A nanobody against a glyoxalase-family protein from Actinomycetes

An arginine stands out on the helix at the centre of this site, a positive charge among acidic neighbours. The helix belongs to the target, a glyoxalase/bleomycin resistance protein/dioxygenase from Actinomycetes, and the binder is a 117-residue nanobody (VHH). All structures and outcomes described here are computational predictions, with no experimental check.

Target sequence: MTGRWPALFSGWRENVVMVTFKINLLVVYTADLDACGEFYGRLGLRFTRERHGSGPEHLAATLADGSVLELYPARSGVPTGRLRLGLTVDPGTTEPPLPPGCHVLQDPDGRTVDLQVGIR

Starting nanobody: QVQLQESGGGLVQAGGSLRLSCKASGIIFKDYATTWYRQAPGKERELVALISRSGYTITVDSVKGRFTISRDNVQNTVYLEMNNLKPEDTAVYYCNANELYFSSQYWGQGTQVTVSS

In silico complex, binder last:
Amino acid sequence: MTGRWPALFSGWRENVVMVTFKINLLVVYTADLDACGEFYGRLGLRFTRERHGSGPEHLAATLADGSVLELYPARSGVPTGRLRLGLTVDPGTTEPPLPPGCHVLQDPDGRTVDLQVGIR
Amino acid sequence: QVQLQESGGGLVQAGGSLRLSCKASGIIFKDYATTWYRQAPGKERELVALISRSGYTITVDSVKGRFTISRDNVQNTVYLEMNNLKPEDTAVYYCNANELYFSSQYWGQGTQVTVSS
Repeated sequence: MTGRWPALFSGWRENVVMVTFKINLLVVYTADLDACGEFYGRLGLRFTRERHGSGPEHLAATLADGSVLELYPARSGVPTGRLRLGLTVDPGTTEPPLPPGCHVLQDPDGRTVDLQVGIR
Repeated sequence: QVQLQESGGGLVQAGGSLRLSCKASGIIFKDYATTWYRQAPGKERELVALISRSGYTITVDSVKGRFTISRDNVQNTVYLEMNNLKPEDTAVYYCNANELYFSSQYWGQGTQVTVSS
């Protein structure tokens, strides 16, 4: 048994939470693109309309960290199932306005959104 | 030239009902999300209800169960049915048409709703 504790663990608690992975794309399939577009847009996401080749029109938003959230119409009526999203927005971003703090919302397909509204 | 014209406002006693109309020319409401906003004196304009192109609706908690937004695509008109009106519903009500997150927004001139106690 070797007591091989590197010096960086010897009481130094560097809060280095670095992951080598990040989520860079999330695609959510919805039964109602317009409804979901309005729901997430009213939280502050700025969507653009996109179409790739002969594929369906969909919505794409780039988040502050450069990741992309896309909303796609569900082909054959099979939307993305149960999903819980945690999102953070600045105060005054939502319409209608939400007070600072945590809110639990349901999107039009019944997915849970944990929305954290910052303090002004 | 795009025009949105609100009508149906007026003076009503608390507990009463009104139906606001927003008639469009120059656009087709079916192609727009349509929102009713209101602004009371000294207050900021606030969203009241929205109807998406697909007919999905959002209604704010303060009027939920009392106000209903709807759209008649044949008449090219959006409605706000207001029931059980309260003095705090007193405001100028505005119709807004917005093309799904893009630049085109159109506003009506507003219609006054006054609810007396």

Numbering runs sequentially along each chain and follows no antibody scheme. The arginine is target R42, on a helix that also presents D34, A35 and E38. In the starting model, binder T35 in CDR1 and Y37 in the framework hydrogen-bond to it. CDR2 lies against the helix and the loop residues D32 and P108, CDR3 reaches towards F47, R49 and L59, and the framework meets E95 and P96. Each variant is made from the running best, initially the starting design, and compared with it.

1. S52→D, in CDR2, is predicted to weaken binding sharply. The original serine only grazes target D34, A35 and E38, and the variant cannot be placed on the target with confidence. An aspartate here would bring a negative charge close to two carboxylates, so repulsion is a likely cause, perhaps with crowding as well.

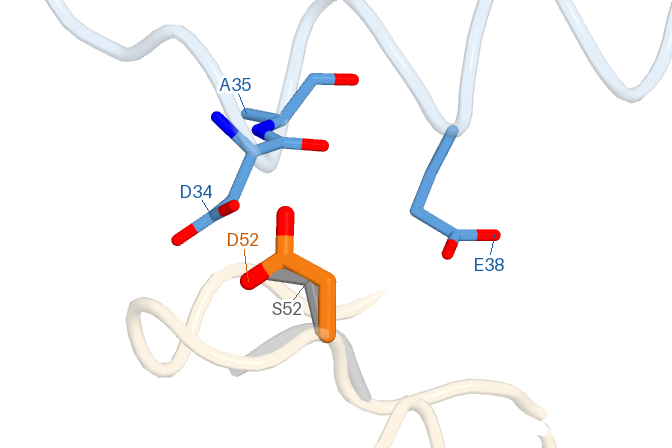
Close-up of S52→D laid onto the earlier design's pose, with the old side chain in gray, the new one in orange and target D34, A35 and E38 in blue. Dashes in these pictures mark polar contacts in a single prediction; the text goes by what most predictions agree on, which may be fewer bonds.

2. Y101→Q, in CDR3, is predicted to be neutral, and the tyrosine stays. Its ring lies against target G37, F47 and L59, whereas the glutamine only brushes R46 and F47. Since that packing can be given up at little apparent cost, the ring probably contributes less than its contacts suggest.

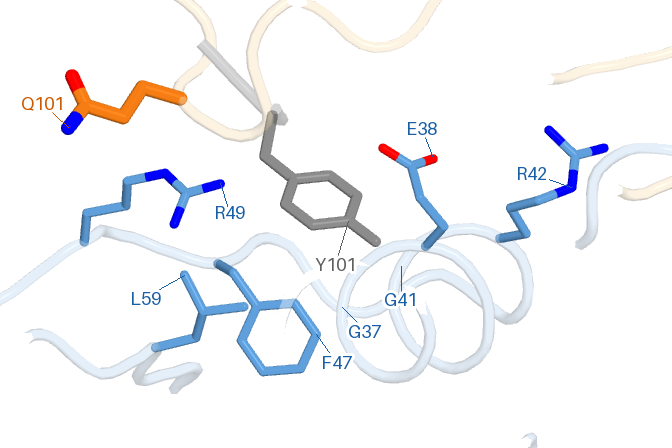
Y101→Q, with target residues including G37, F47 and L59.

3. With R53→F in CDR2, computed binding goes down steeply. The arginine rests on target D34 and forms a salt bridge with it, although it also comes near the like charge of target R49. The phenylalanine variant has no reliable pose. Removing the charge would relieve that repulsion, but the salt bridge appears to be worth much more, and a nonpolar ring is a poor partner for a carboxylate.

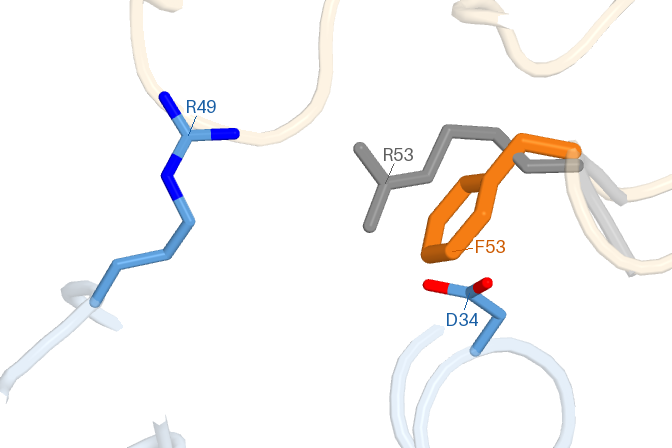
R53→F superimposed on the earlier pose, beside target D34 and R49.

4. L50→Q, also in CDR2, scores far below the running best. The leucine packs against target E38, and with glutamine the model no longer settles on a binding mode. Glutamate has a nonpolar stem beneath its charged tip, and a branched hydrocarbon may cover this better than a flexible amide does.

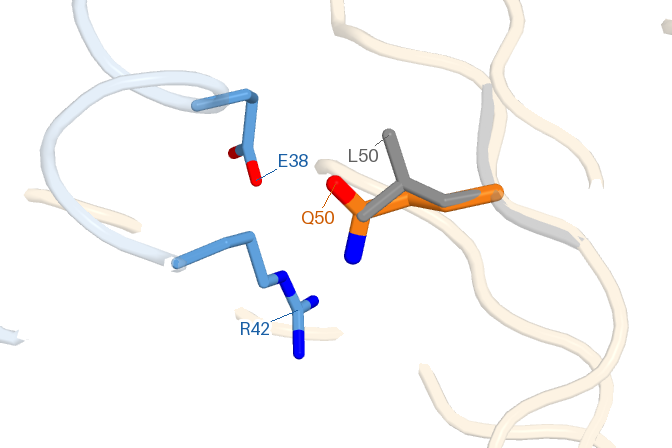
L50→Q placed on the earlier pose, with target E38 and R42.

5. The CDR2 mutation Y56→G is predicted to be strongly deleterious. The tyrosine lies on target A35 and P108, small nonpolar residues that offer a natural seat for an aromatic ring. The glycine variant yields no trustworthy complex. It presumably leaves this patch uncovered, and it may also loosen the loop.

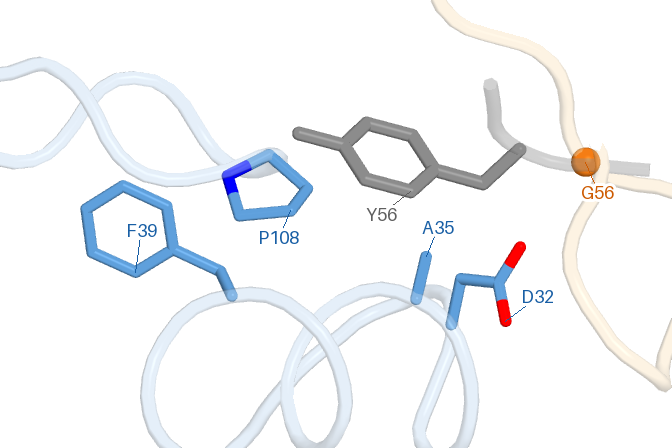
Y56→G, with target D32, A35, F39 and P108.

6. Y56→F scores below the running best. Phenylalanine keeps the ring that packs on target A35 and P108 and lacks only the hydroxyl, yet its pose is uncertain. The tyrosine shows no hydrogen bond to the target, so the contacts do not explain the loss. A little less bulk or polarity at the edge of the ring may matter.

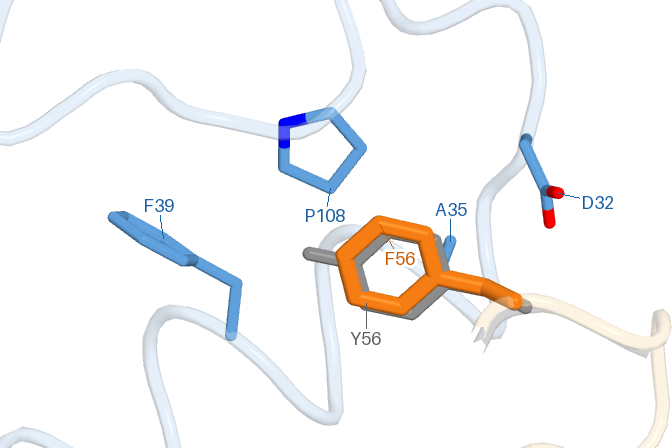
Y56→F near target D32, A35, F39 and P108.

7. S54→N, in CDR2, is predicted to weaken binding greatly. The serine hydrogen-bonds to target D32, while the asparagine variant finds no dependable placement. Asparagine can also donate a hydrogen bond, but its donor sits farther from the backbone. The position seems to need the short reach of a serine hydroxyl.

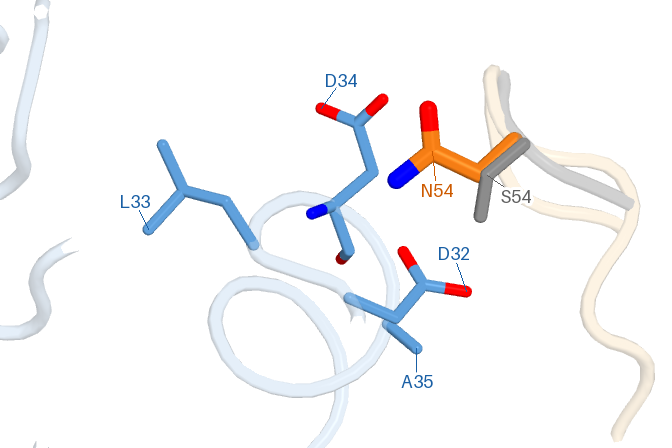
S54→N overlaid on the earlier pose, next to target D32, L33, D34 and A35.

8. With L50→R, the modelled interface deteriorates severely. The leucine's packing on target E38 gives way to a complex that cannot be modelled confidently. Arginine could in principle pair with that glutamate, but it is long and would bring its charge near target R42. Together with the glutamine result, this suggests that position 50 needs a compact nonpolar side chain despite its charged surroundings.

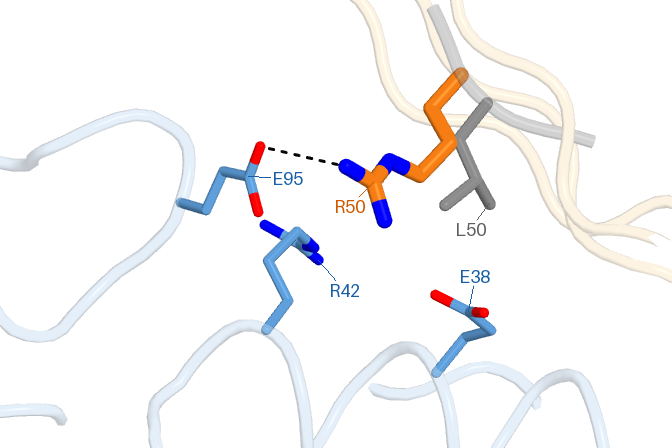
L50→R, with target E38, R42 and E95.

9. S54→P scores far below the running best. Proline has no donor to replace the serine's hydrogen bond to target D32, and no credible pose emerges. Its ring also restricts the backbone and could distort CDR2. As with asparagine, the simplest inference is that a closely fitted hydrogen bond has been lost.

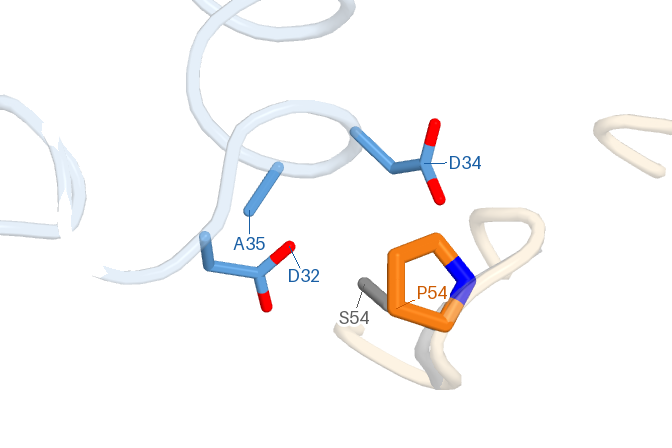
P54 from S54→P, set onto the earlier pose by target D32, D34 and A35.

10. E99→Q, in CDR3, leaves computed binding essentially unchanged and is not carried forward. Neither the glutamate nor the glutamine makes a lasting contact with the target. The mutation removes a charge while keeping the shape, so that charge seems unimportant, even with target R49 in the vicinity.

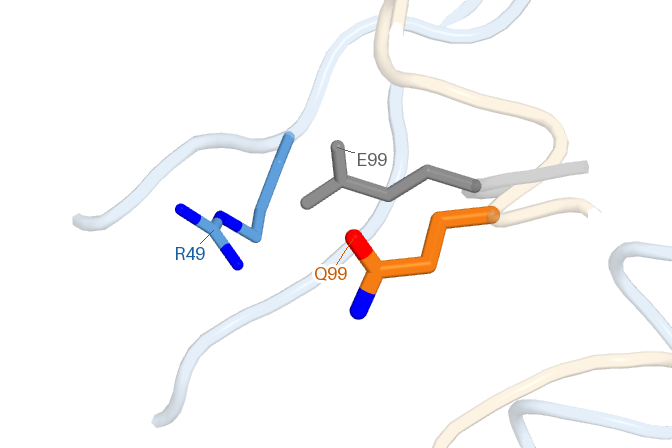
E99→Q and target R49.

11. Y101→W scores about level with the running best, which keeps its tyrosine. The tryptophan retains packing on target F47 and L59 but loses the contact with G37. A larger ring evidently adds nothing here. Along with the glutamine variant, this points to a position that tolerates very different side chains.

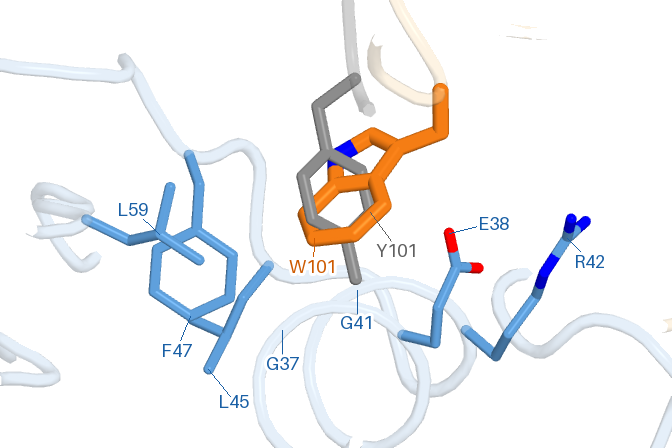
Y101→W among target residues including G37, F47 and L59.

12. Y56→W is predicted to strengthen binding, and the variant becomes the running best. Like the tyrosine, the tryptophan sits on target A35 and P108. New packing appears elsewhere, with binder A33 meeting target E38 and binder L50 and Y101 both reaching target R42. The broader indole may fill the patch better and seat the nanobody more closely on the helix, which would fit the losses with the smaller phenylalanine and glycine.

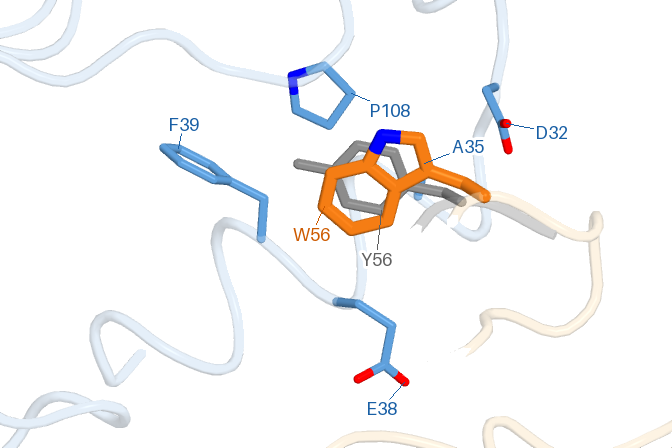
Y56→W, with target D32, A35, E38, F39 and P108.

13. K30→S, in CDR1, is predicted to be deleterious. Neither lysine nor serine touches the target persistently, and the differences appear in CDR3. Binder Y101, which in the running best packs on target G41 and R42 and hydrogen-bonds to E95, loses these interactions and moves against R49, while binder L100 gains packing on target E38. The effect seems indirect, and the contacts do not show how it travels from position 30.

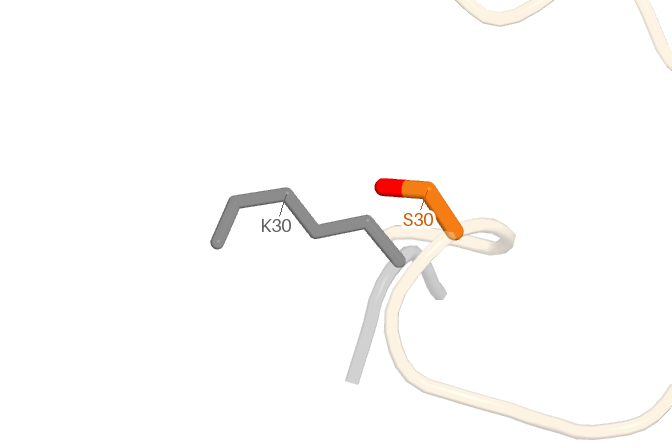
K30→S, with no target residue near enough to be drawn.

14. With Y101→V, computed binding goes up, and this variant, which also carries W56, becomes the running best. The tyrosine here packs on target G41, R42 and E95 and hydrogen-bonds to E95. Valine gives up E95, keeps G41 and R42, and adds E38. A short, branched side chain may nestle where glycine leaves the helix surface open, a fit that could outweigh the lost hydrogen bond. Glutamine and tryptophan were tested before W56 was present, so their neutral results are not a direct comparison.

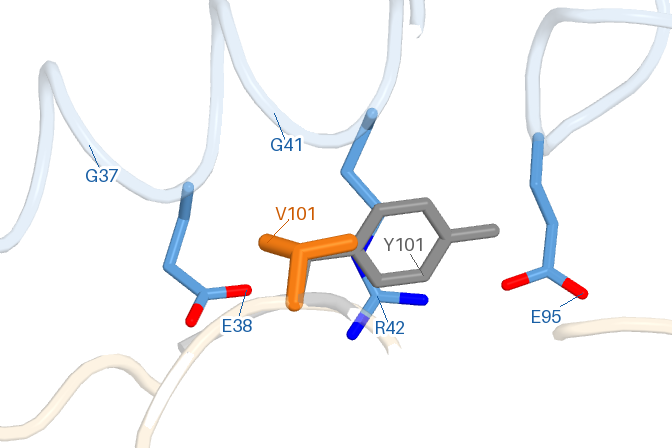
Y101→V, with target G37, E38, G41, R42 and E95.

15. F102→Y, in CDR3, is predicted to be neutral, so phenylalanine remains. The phenylalanine packs on target R46 and E95. The tyrosine keeps R46, exchanges E95 for G44 and forms a hydrogen bond to the backbone of G41. The gains and losses apparently cancel, a reminder that a new hydrogen bond need not bring a net benefit.

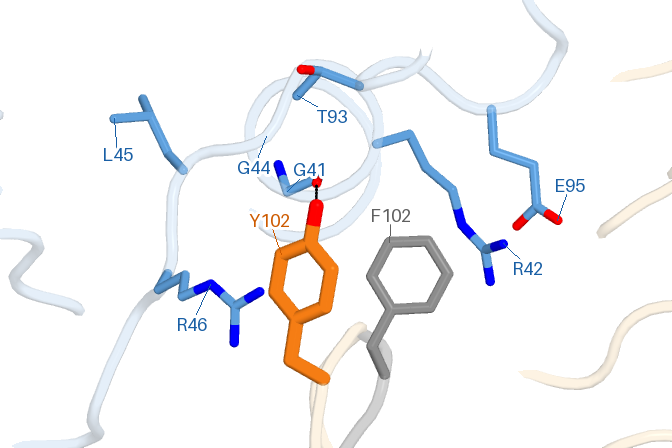
F102→Y beside target residues including G41, G44, R46 and E95.

16. The modelled interface deteriorates greatly with L100→F in CDR3. In the running best the leucine lies on target T48 and R49. The phenylalanine keeps R49 but leaves T48 for G37 and L59, and binder N98 loses its hydrogen bond to target E38. The bulkier ring probably displaces the loop, at a cost that its new packing does not repay.

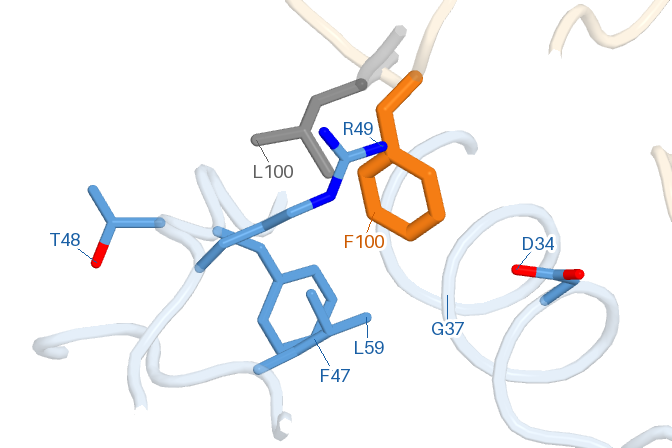
L100→F, with target residues including G37, T48, R49 and L59.

17. W56→G scores far below the running best. By this stage the tryptophan covers target A35, E38, F39 and P108, and without it the nanobody has no well-defined position. The result echoes Y56→G and suggests that the valine in CDR3 cannot compensate for an empty aromatic site in CDR2.

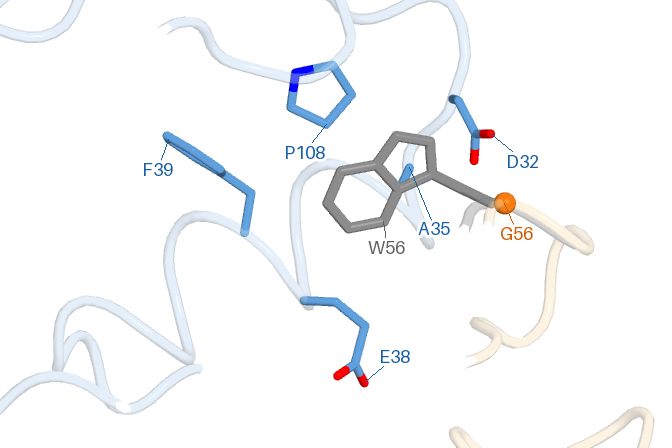
W56→G mapped onto the earlier pose, with target D32, A35, E38, F39 and P108.

18. S54→N, now in the presence of W56 and V101, is predicted to be strongly deleterious. The serine still hydrogen-bonds to target D32, and the asparagine variant again lacks a convincing pose. The need for a small donor here appears to persist despite the changes elsewhere.

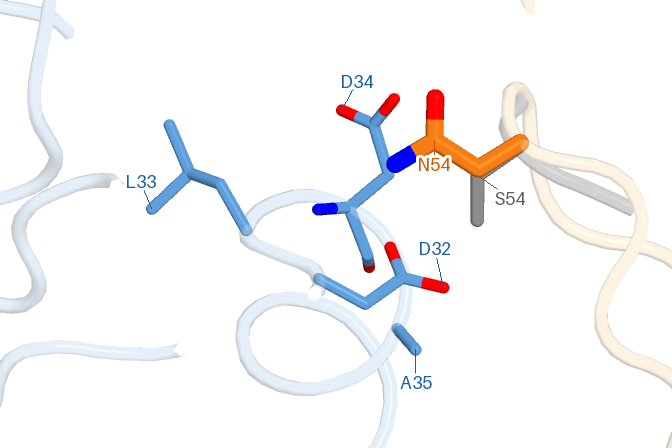
S54→N laid over the earlier pose, with target D32, L33, D34 and A35.

The best design overall is variant 14, carrying Y56→W + Y101→V. It scores far above the starting nanobody, although confidence in its modelled interface is only moderate.

Final nanobody: QVQLQESGGGLVQAGGSLRLSCKASGIIFKDYATTWYRQAPGKERELVALISRSGWTITVDSVKGRFTISRDNVQNTVYLEMNNLKPEDTAVYYCNANELVFSSQYWGQGTQVTVSS

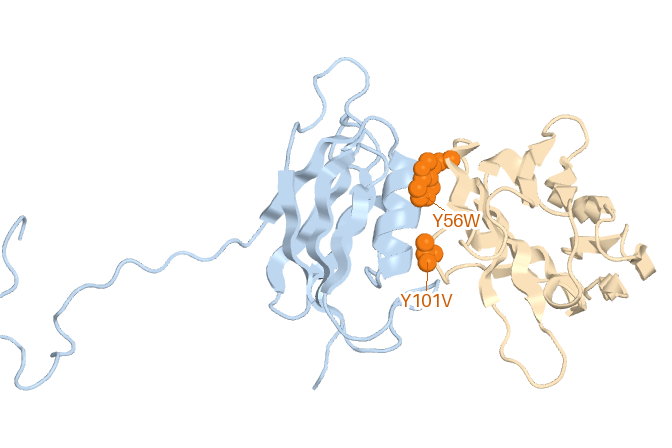
The whole final complex, with the target in pale blue, the binder in pale orange and the side chains that differ from the start as orange spheres.

For this target, the predictions favor a closely fitted CDR2. Binder position 56 wants a large aromatic, tryptophan being the best tested, over target A35, E38, F39 and P108. Position 53 wants a positive charge for target D34, position 54 a serine for target D32, and position 50 a nonpolar side chain such as leucine against target E38. In CDR3, the models favor leucine at 100 on target T48 and R49, and a compact valine at 101 on the helix. Position 102 accepts phenylalanine or tyrosine, and the charge at 99 appears dispensable. Binder T35 and Y37 hydrogen-bond to target R42, and the framework packs on target E95 and P96, but these positions are untested.

The predictions argue against an acid at binder position 52, polar or charged replacements at 50, an aromatic in place of R53, asparagine or proline at 54, smaller side chains at 56 and phenylalanine at 100. They also favor keeping K30, even though it makes no steady contact with the target.